The target, a DUF1488 family protein from an unclassified Novosphingobium: MKVRILGPGEYDRHEEEVRFFATVGRTQTSVTVTAHALFIVSQAMGFSTSDPLVAYAAGGKLLELVVASLIEENVEIQPTYMVTYRDVLRFTGVEPSLPHVPKPWKPL

The starting binder, a nanobody of 113 residues: QVQLQESGGGLVQPGGSLRLSCAASGTFFGFDSAGWYRQAPGKERELVASIFLGGGTIYAESVEGRFTISRDNVKNTLYLQMNSLKPEDTAMYYCRDNVTGSWGQGTQVTVSS

Predicted structure:
Amino acid sequence: MKVRILGPGEYDRHEEEVRFFATVGRTQTSVTVTAHALFIVSQAMGFSTSDPLVAYAAGGKLLELVVASLIEENVEIQPTYMVTYRDVLRFTGVEPSLPHVPKPWKPL
Amino acid sequence: QVQLQESGGGLVQPGGSLRLSCAASGTFFGFDSAGWYRQAPGKERELVASIFLGGGTIYAESVEGRFTISRDNVKNTLYLQMNSLKPEDTAMYYCRDNVTGSWGQGTQVTVSS
């Protein structure tokens, strides 16, 4: 299943999430990825950043694979998906090394 | 501690092939998320290929269709098969285990007539 991420993400500092759209064939879905998950994406791609939008932009190919795996869990494509650090961990085997992103990792 | 050592680099003519290996020593539980990176003189290190726990792979656009990442977790070895080599592929190649963050020391690949 091939997923394509659309456009720049929008960061929500209150939820510490990036929201974006993705397409699967002719179907569009809304996706939210946590900042914590984006930190793991950067580690799994071999770079490090504390900026979730930098991680989102640089980690897009891995995010497409993770979103595809979530979509494949169900017969029907859902209107929304959430990518958590556990989803990235399950897909990559990369755990947060330390520490947890500090709570003041916000606001932008 | 995990130590990674690349091998298989060398001098090759354009259009040739090489297979790089990255062997892990010490306490190691397999390559779950790992990659090959390269750095040419005067350039930043760039991702060449990644492989993930579920078997998904990512390639730089410049190498897609020519290079193949693979692994053998019985031998604790990561591979990069490089076909149709071009002068632009000349670089120091590094492996990285992205679970532990460990880097290899690099192996030189030179593509020249």
């Amino acid at each position: 299943m091939k997923v394509r991420i659309l456009g720049p993400g929008e960061y929500d500092r209150h939820e510490e999430e990036v929201r974006f759209f993705a397409t699967v064939g002719r179907t569009q879905t809304s996706v939210t990825v946590t900042a914590h998950a984006l930190f793991i994406v950067s580690q799994a791609m071999g770079f490090s950043t504390s900026d979730p939008l930098v991680a989102y932009a640089a980690g897009g190919k891995l995010l497409e694979l993770v979103v595809a795996s979530l979509i494949e869990e169900n017969v029907e494509i859902q209107p929304t998906y959430m990518v958590t650090y556990r989803d990235v961990l399950r897909f990559t085997g990369v755990e947060p090394s330390l520490p947890h992103v500090p709570k003041p990792w916000k606001p932008l | 501690q995990v130590q990674l050592q690349e091998s298989g680099g060398g001098l090759v003519q354009p259009g040739g092939s090489l297979r790089l290996s990255c062997a892990a020593s010490g306490t190691f539980f397999g390559f779950d998320s790992a990659g090959w990176y390269r750095q040419a003189p005067g350039k930043e290190r760039e991702l060449v290929a990644s492989i993930f726990l579920g078997g998904g792979t990512i390639y730089a656009e410049s190498v897609e269709g020519r290079f193949t990442i693979s692994r053998d977790n019985v031998k604790n070895t990561l591979y990069l098969q490089m076909n149709s080599l071009k002068p632009e592929d000349t670089a120091m190649y590094y492996c990285r285990d992205n679970v532990t963050g460990s880097w290899g020391q690099g192996t030189q690949v030179t593509v020249s007539s």

Numbering runs sequentially along each chain, not by an antibody scheme. Every structure and outcome here is computed; none is measured.

The site joins three mostly helical stretches of the target, around M45, L62 and F91. From the binder's CDR2, F52 rests against target A44, L62, L65 and F91, and I58 against target M45, K61 and L65. Binder L53 and G54 hydrogen-bond to target F91, backbone to backbone, while L53 and CDR1's S33 lean on target T92. Framework Y37 and CDR3's N98 hydrogen-bond to the target backbone at M45 and A44 respectively, and binder R96 lies against target G46. Each round applies swaps to the template, the best binder so far.

Round 1 makes the CDR2 swap T57Y, and the predicted interaction is essentially undisturbed. Threonine only grazes target L65, and so does tyrosine, so the ring seems to find nothing new to hold. The template keeps T57.

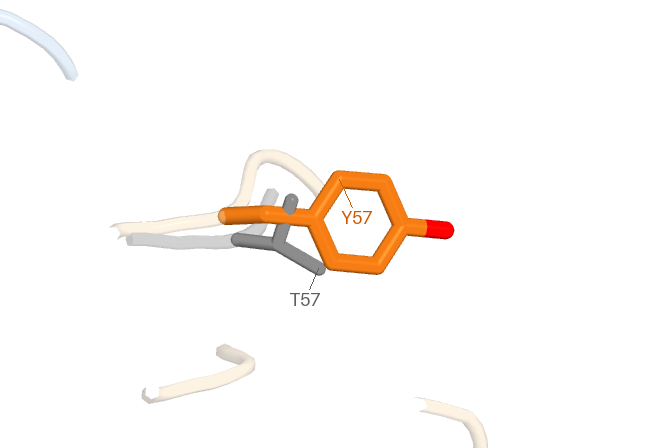
T57Y, with the old side chain in gray and the new in orange; target residues, blue in other close-ups, are too distant to be drawn. Throughout, dashed lines are the polar contacts of just the one model drawn; some don't hold up in repeat predictions, and the text doesn't count them.

Carrying T57F, I58M and R96S in round 2, the binder is predicted to be far weaker than the template. No reliable placement emerges, leaving no new contacts to inspect. A flexible methionine may fit target M45, K61 and L65 less well than branched isoleucine, and serine may fall short of target G46, but the swaps cannot be separated.

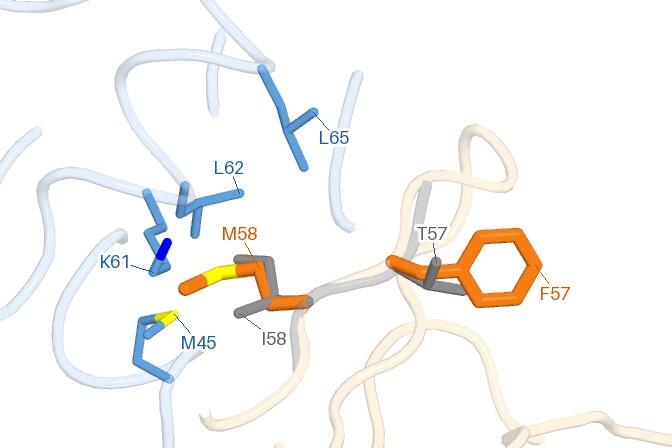
I58M and T57F, overlaid on the template's pose, with target M45, K61, L62 and L65.

Round 3 compares F52W and G54M with the template; the computed outcome is strongly negative for binding. One swap enlarges a ring in the target's hydrophobic patch, and the other adds a side chain where the backbone meets target F91. The binding position becomes uncertain, and this round alone cannot say which swap is responsible.

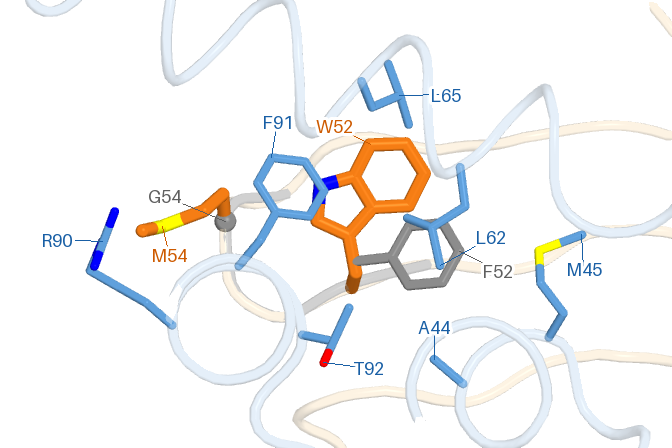
F52W and G54M, overlaid on the template's pose, with target A44, L62, L65, R90 and F91.

Due to L53E and G54L in round 4, the modelled interaction is severely undermined, with no dependable pose. Glutamate puts a charge where leucine lay against target T92, and partly burying a charge is usually costly. The added bulk at binder position 54 could also contribute.

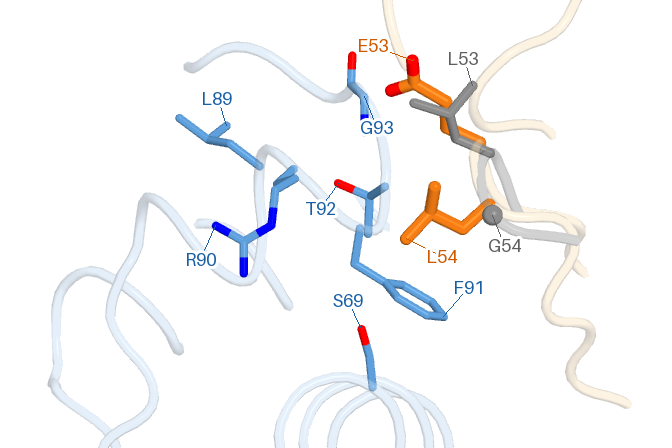
L53E and G54L with target S69 and L89 through G93.

Carrying F52W alone in round 5, the binder is expected to be far weaker than the template, and it cannot be placed with confidence. The space among target A44, L62, L65 and F91 probably suits a phenyl ring but not the larger indole. This swap would be enough to account for round 3.

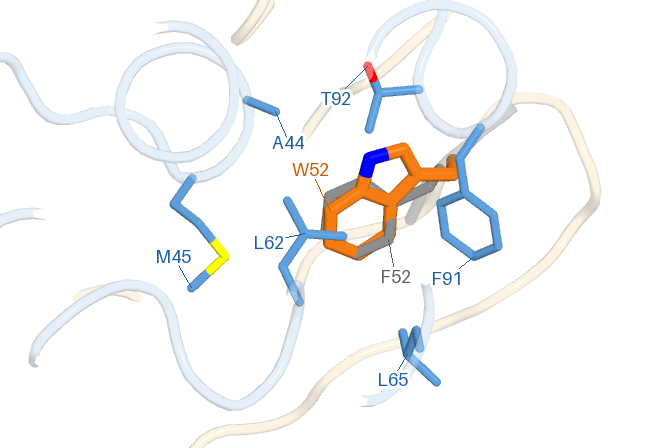
F52W, overlaid on the template's pose, with target A44, L62, L65 and F91.

Round 6 sets L53M and Y59W against the template; the computed outcome is negative for binding. Binder M53 keeps the backbone bond to target F91 but rests on target G93 instead of T92. Binder W59, like the tyrosine, only brushes target K61. The binder shifts, and its N98 stops packing against target A44, which may explain part of the loss.

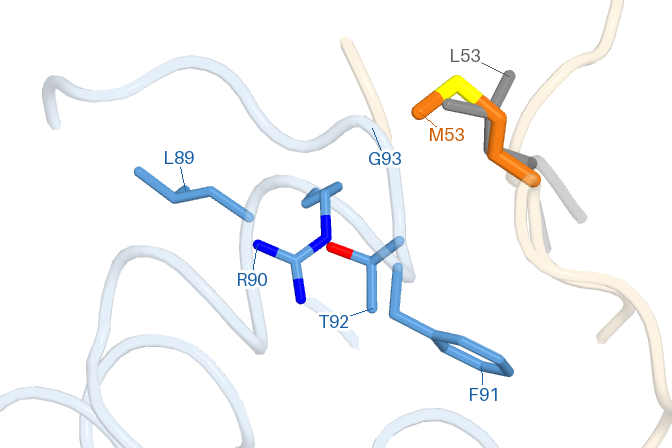
L53M with target L89 through G93.

Due to D32L, S33N and F52V in round 7, the predicted interaction is badly undermined, and no clear pose remains. Valine is probably too small to span the hydrophobic patch that binder F52 covers. The two CDR1 swaps, both near target T92, may share the blame.

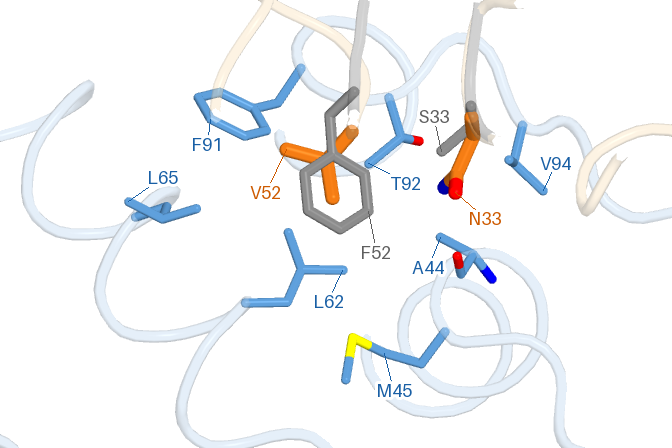
F52V and S33N, overlaid on the template's pose, with target A44, L62, L65, F91 and T92.

Carrying L53G in round 8, the binder is modelled as far weaker than the template, without a trustworthy placement. Glycine could in principle still bond to the backbone of target F91. However, it has no side chain to lay against target T92, and it probably loosens CDR2.

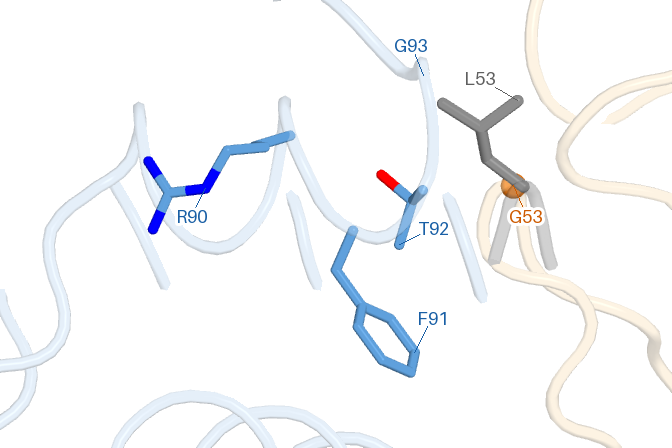
L53G, overlaid on the template's pose, with target R90 through G93.

Round 9 weighs D32E and V99I against the template; the computed outcome is strongly negative for binding. Binder D32 only skims target T92, and V99 in CDR3 skims target G93 and V94. Each swap adds a single carbon, yet the pose becomes unreliable. The contacts do not explain this.

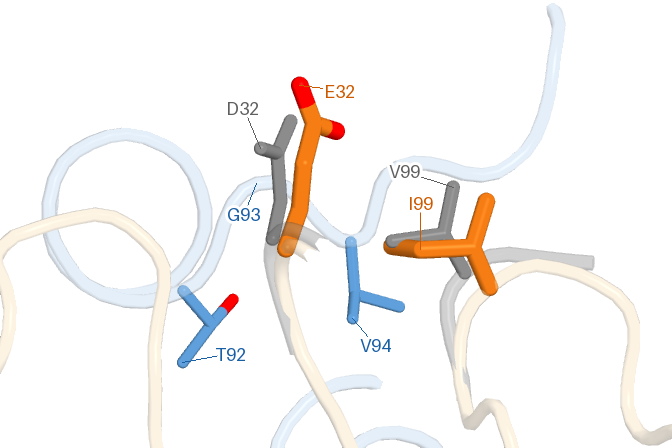
V99I and D32E with target T92, G93 and V94.

Due to S33T and F52L in round 10, the modelled interaction is greatly undermined, and the placement is again uncertain. Leucine keeps binder position 52 hydrophobic but lacks the flat ring, which suggests that shape matters there. Threonine's extra methyl group might also crowd target T92.

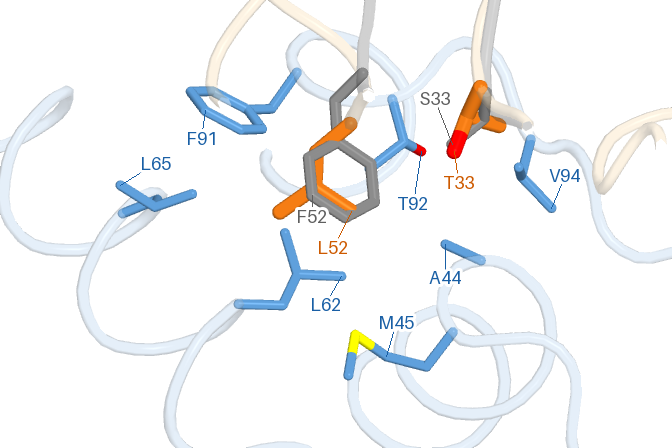
F52L and S33T, overlaid on the template's pose, with target A44, L62, L65, F91 and T92.

Carrying G54M alone in round 11, the binder is predicted to be stronger than the template. Methionine keeps the backbone bond to target F91 and also lays its side chain against that residue. A flexible, sulfur-bearing chain suits an aromatic neighbour, and this packing is the likely gain. In round 3, F52W apparently masked the benefit. M54 enters the template.

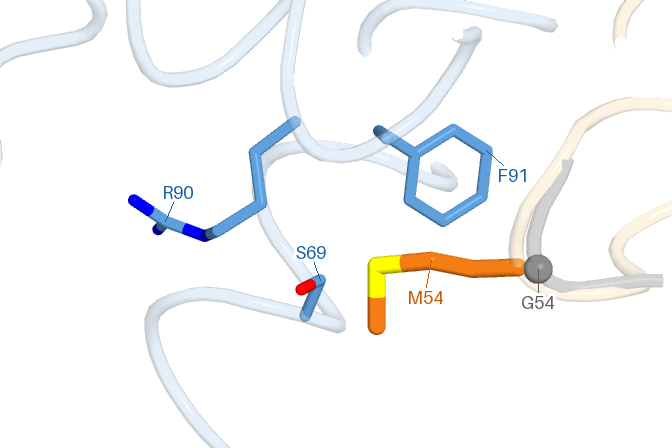
G54M with target S69, R90 and F91.

Round 12 compares F28I, L53G and M54A with the new template; the computed outcome is strongly negative for binding, with no convincing pose. Binder F28 has no lasting target contact. The CDR2 swaps cut back side chains that cover target F91, T92 and G93, and round 8 suggests that L53G alone could cause the loss.

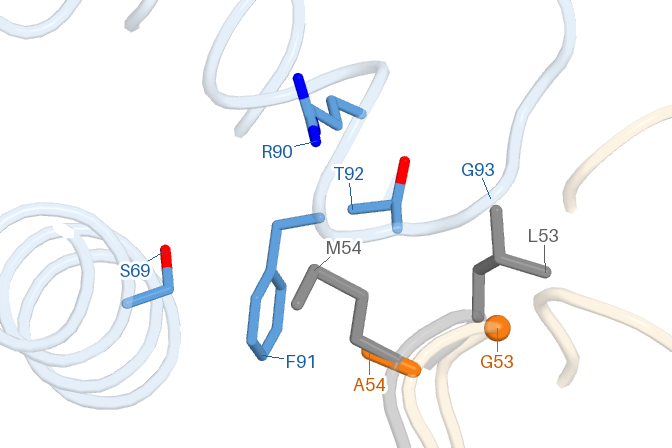
L53G and M54A with target S69 and R90 through G93.

Due to F28I and D32R in round 13, the predicted interaction is reinforced. Neither residue at binder position 28 touches the target consistently, and R32 only grazes target T92, as aspartate did. The contacts therefore offer no explanation, though a change in CDR1's shape or charge is possible. Both swaps join the template.

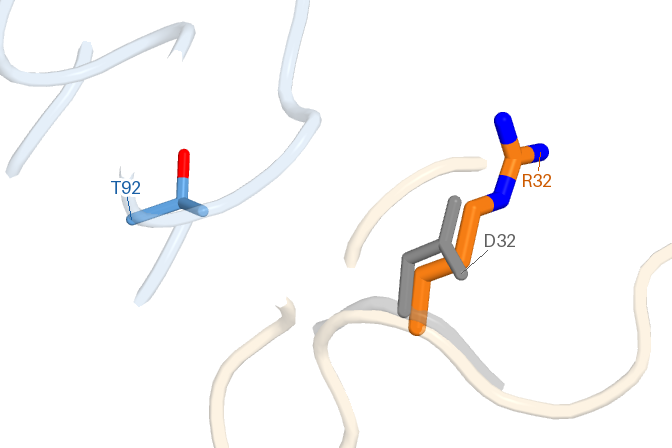
D32R with target T92.

Carrying L53Q, N98A and V99I in round 14, the binder is expected to be stronger than the template. Binder Q53 keeps the bond to target F91 and the packing on T92, gives up packing on G93, and adds a hydrogen bond to the backbone of target R90. Its amide can donate to a carbonyl, which leucine and charged glutamate side chains cannot.

In CDR3, A98 still rests on target A44 but loses asparagine's hydrogen bond, while I99 settles against target G93 and V94, which valine hardly reached. Elsewhere, binder R96 gains a hydrogen bond to the backbone of target Q43, and binder F52 stops packing against target A44. No single swap can take the credit, especially as V99I was also part of round 9's loss. All three are carried forward.

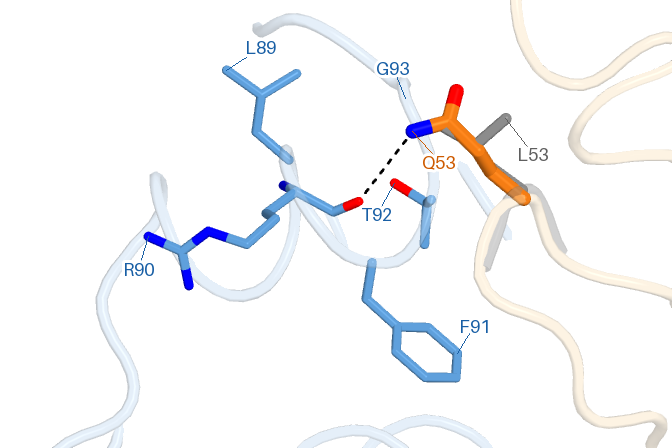
L53Q with target L89 through G93.

Round 15 sets F52W, I58L and Y59F against the template; the computed outcome is strongly negative for binding, and no secure placement is found. Given round 5, tryptophan is the likeliest cause, although leucine may also fit target M45, K61 and L65 differently. The template's Y59 now bonds to target K61 through its own backbone, which phenylalanine could in principle do too.

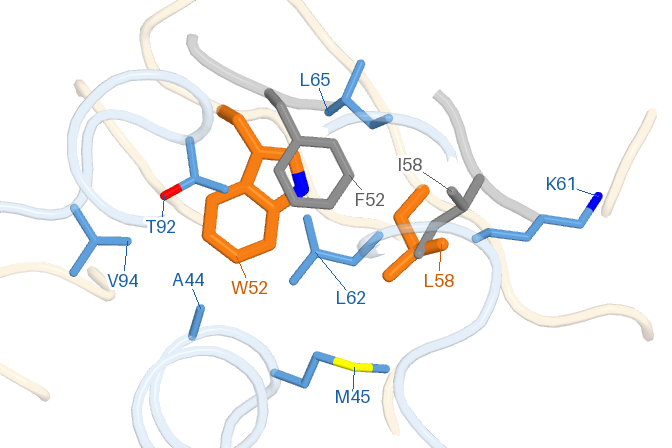
F52W and I58L with target A44, M45, K61, L62 and L65.

Due to R32E, M54D and Y59E in round 16, the modelled interaction is severely undermined. The binder moves: its E32 forms a salt bridge with target R4, and D54 packs and pairs backbones with target L6, whereas M54 lay on target R90 and F91. Binder E59 has no stable contact, and S33, Q53 and A98 lose links to target T92, R90 and A44 respectively. The added acids probably suit the largely nonpolar original site poorly, and the new salt bridge does not compensate. The template is unchanged.

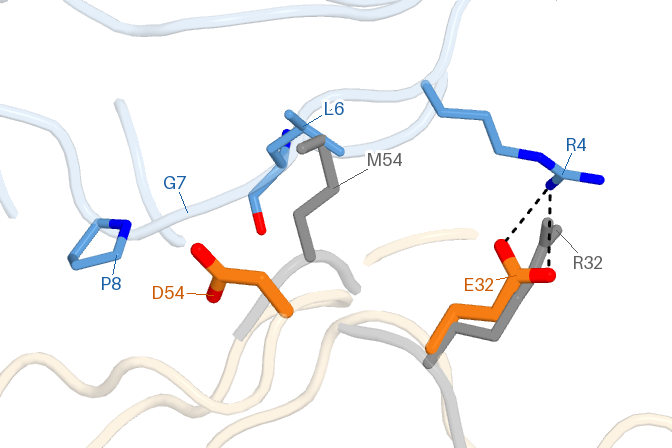
M54D and R32E, with the template overlaid on the variant's pose, beside target R4, L6, G7 and P8.

The best design overall is the template from round 14: QVQLQESGGGLVQPGGSLRLSCAASGTIFGFRSAGWYRQAPGKERELVASIFQMGGTIYAESVEGRFTISRDNVKNTLYLQMNSLKPEDTAMYYCRDAITGSWGQGTQVTVSS

It carries F28I, D32R, L53Q, G54M, N98A and V99I. It is predicted to bind far better than the starting nanobody, and its interface is modelled with confidence.

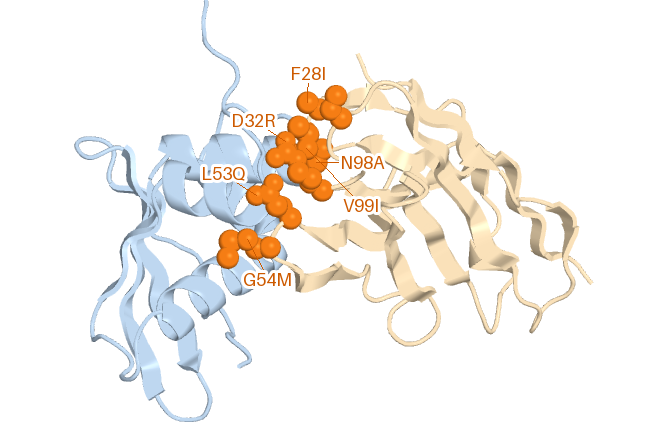
The final complex, with the target in pale blue, the binder in pale orange and side chains that differ from the start as orange spheres.

For this target, the predictions favor a hydrophobic centre built on CDR2, with F52 against target L62, L65 and F91, and I58 against target M45, K61 and L65. Binder positions 53 and 54 pair backbones with target F91. Methionine at 54 adds packing and is the only gain isolated by a single swap. Position 53 appears to need a side chain that covers target T92, and neutral glutamine also reaches the backbone of target R90.

Around that centre, the favored design uses polar S33, Y37 and R96 to hydrogen-bond to the target backbone at T92, M45 and Q43. Its small A98 sits on target A44, and its larger I99 covers target G93 and V94. Binder I28 and R32 are favored as a pair, for reasons the contacts leave open.

The predictions argue most directly against tryptophan at binder position 52 and glycine at 53. Less certainly, since these came only in combinations, they disfavor smaller aliphatic residues at 52, replacing S33 or I58, and introducing acidic side chains at 53, 54 or 59.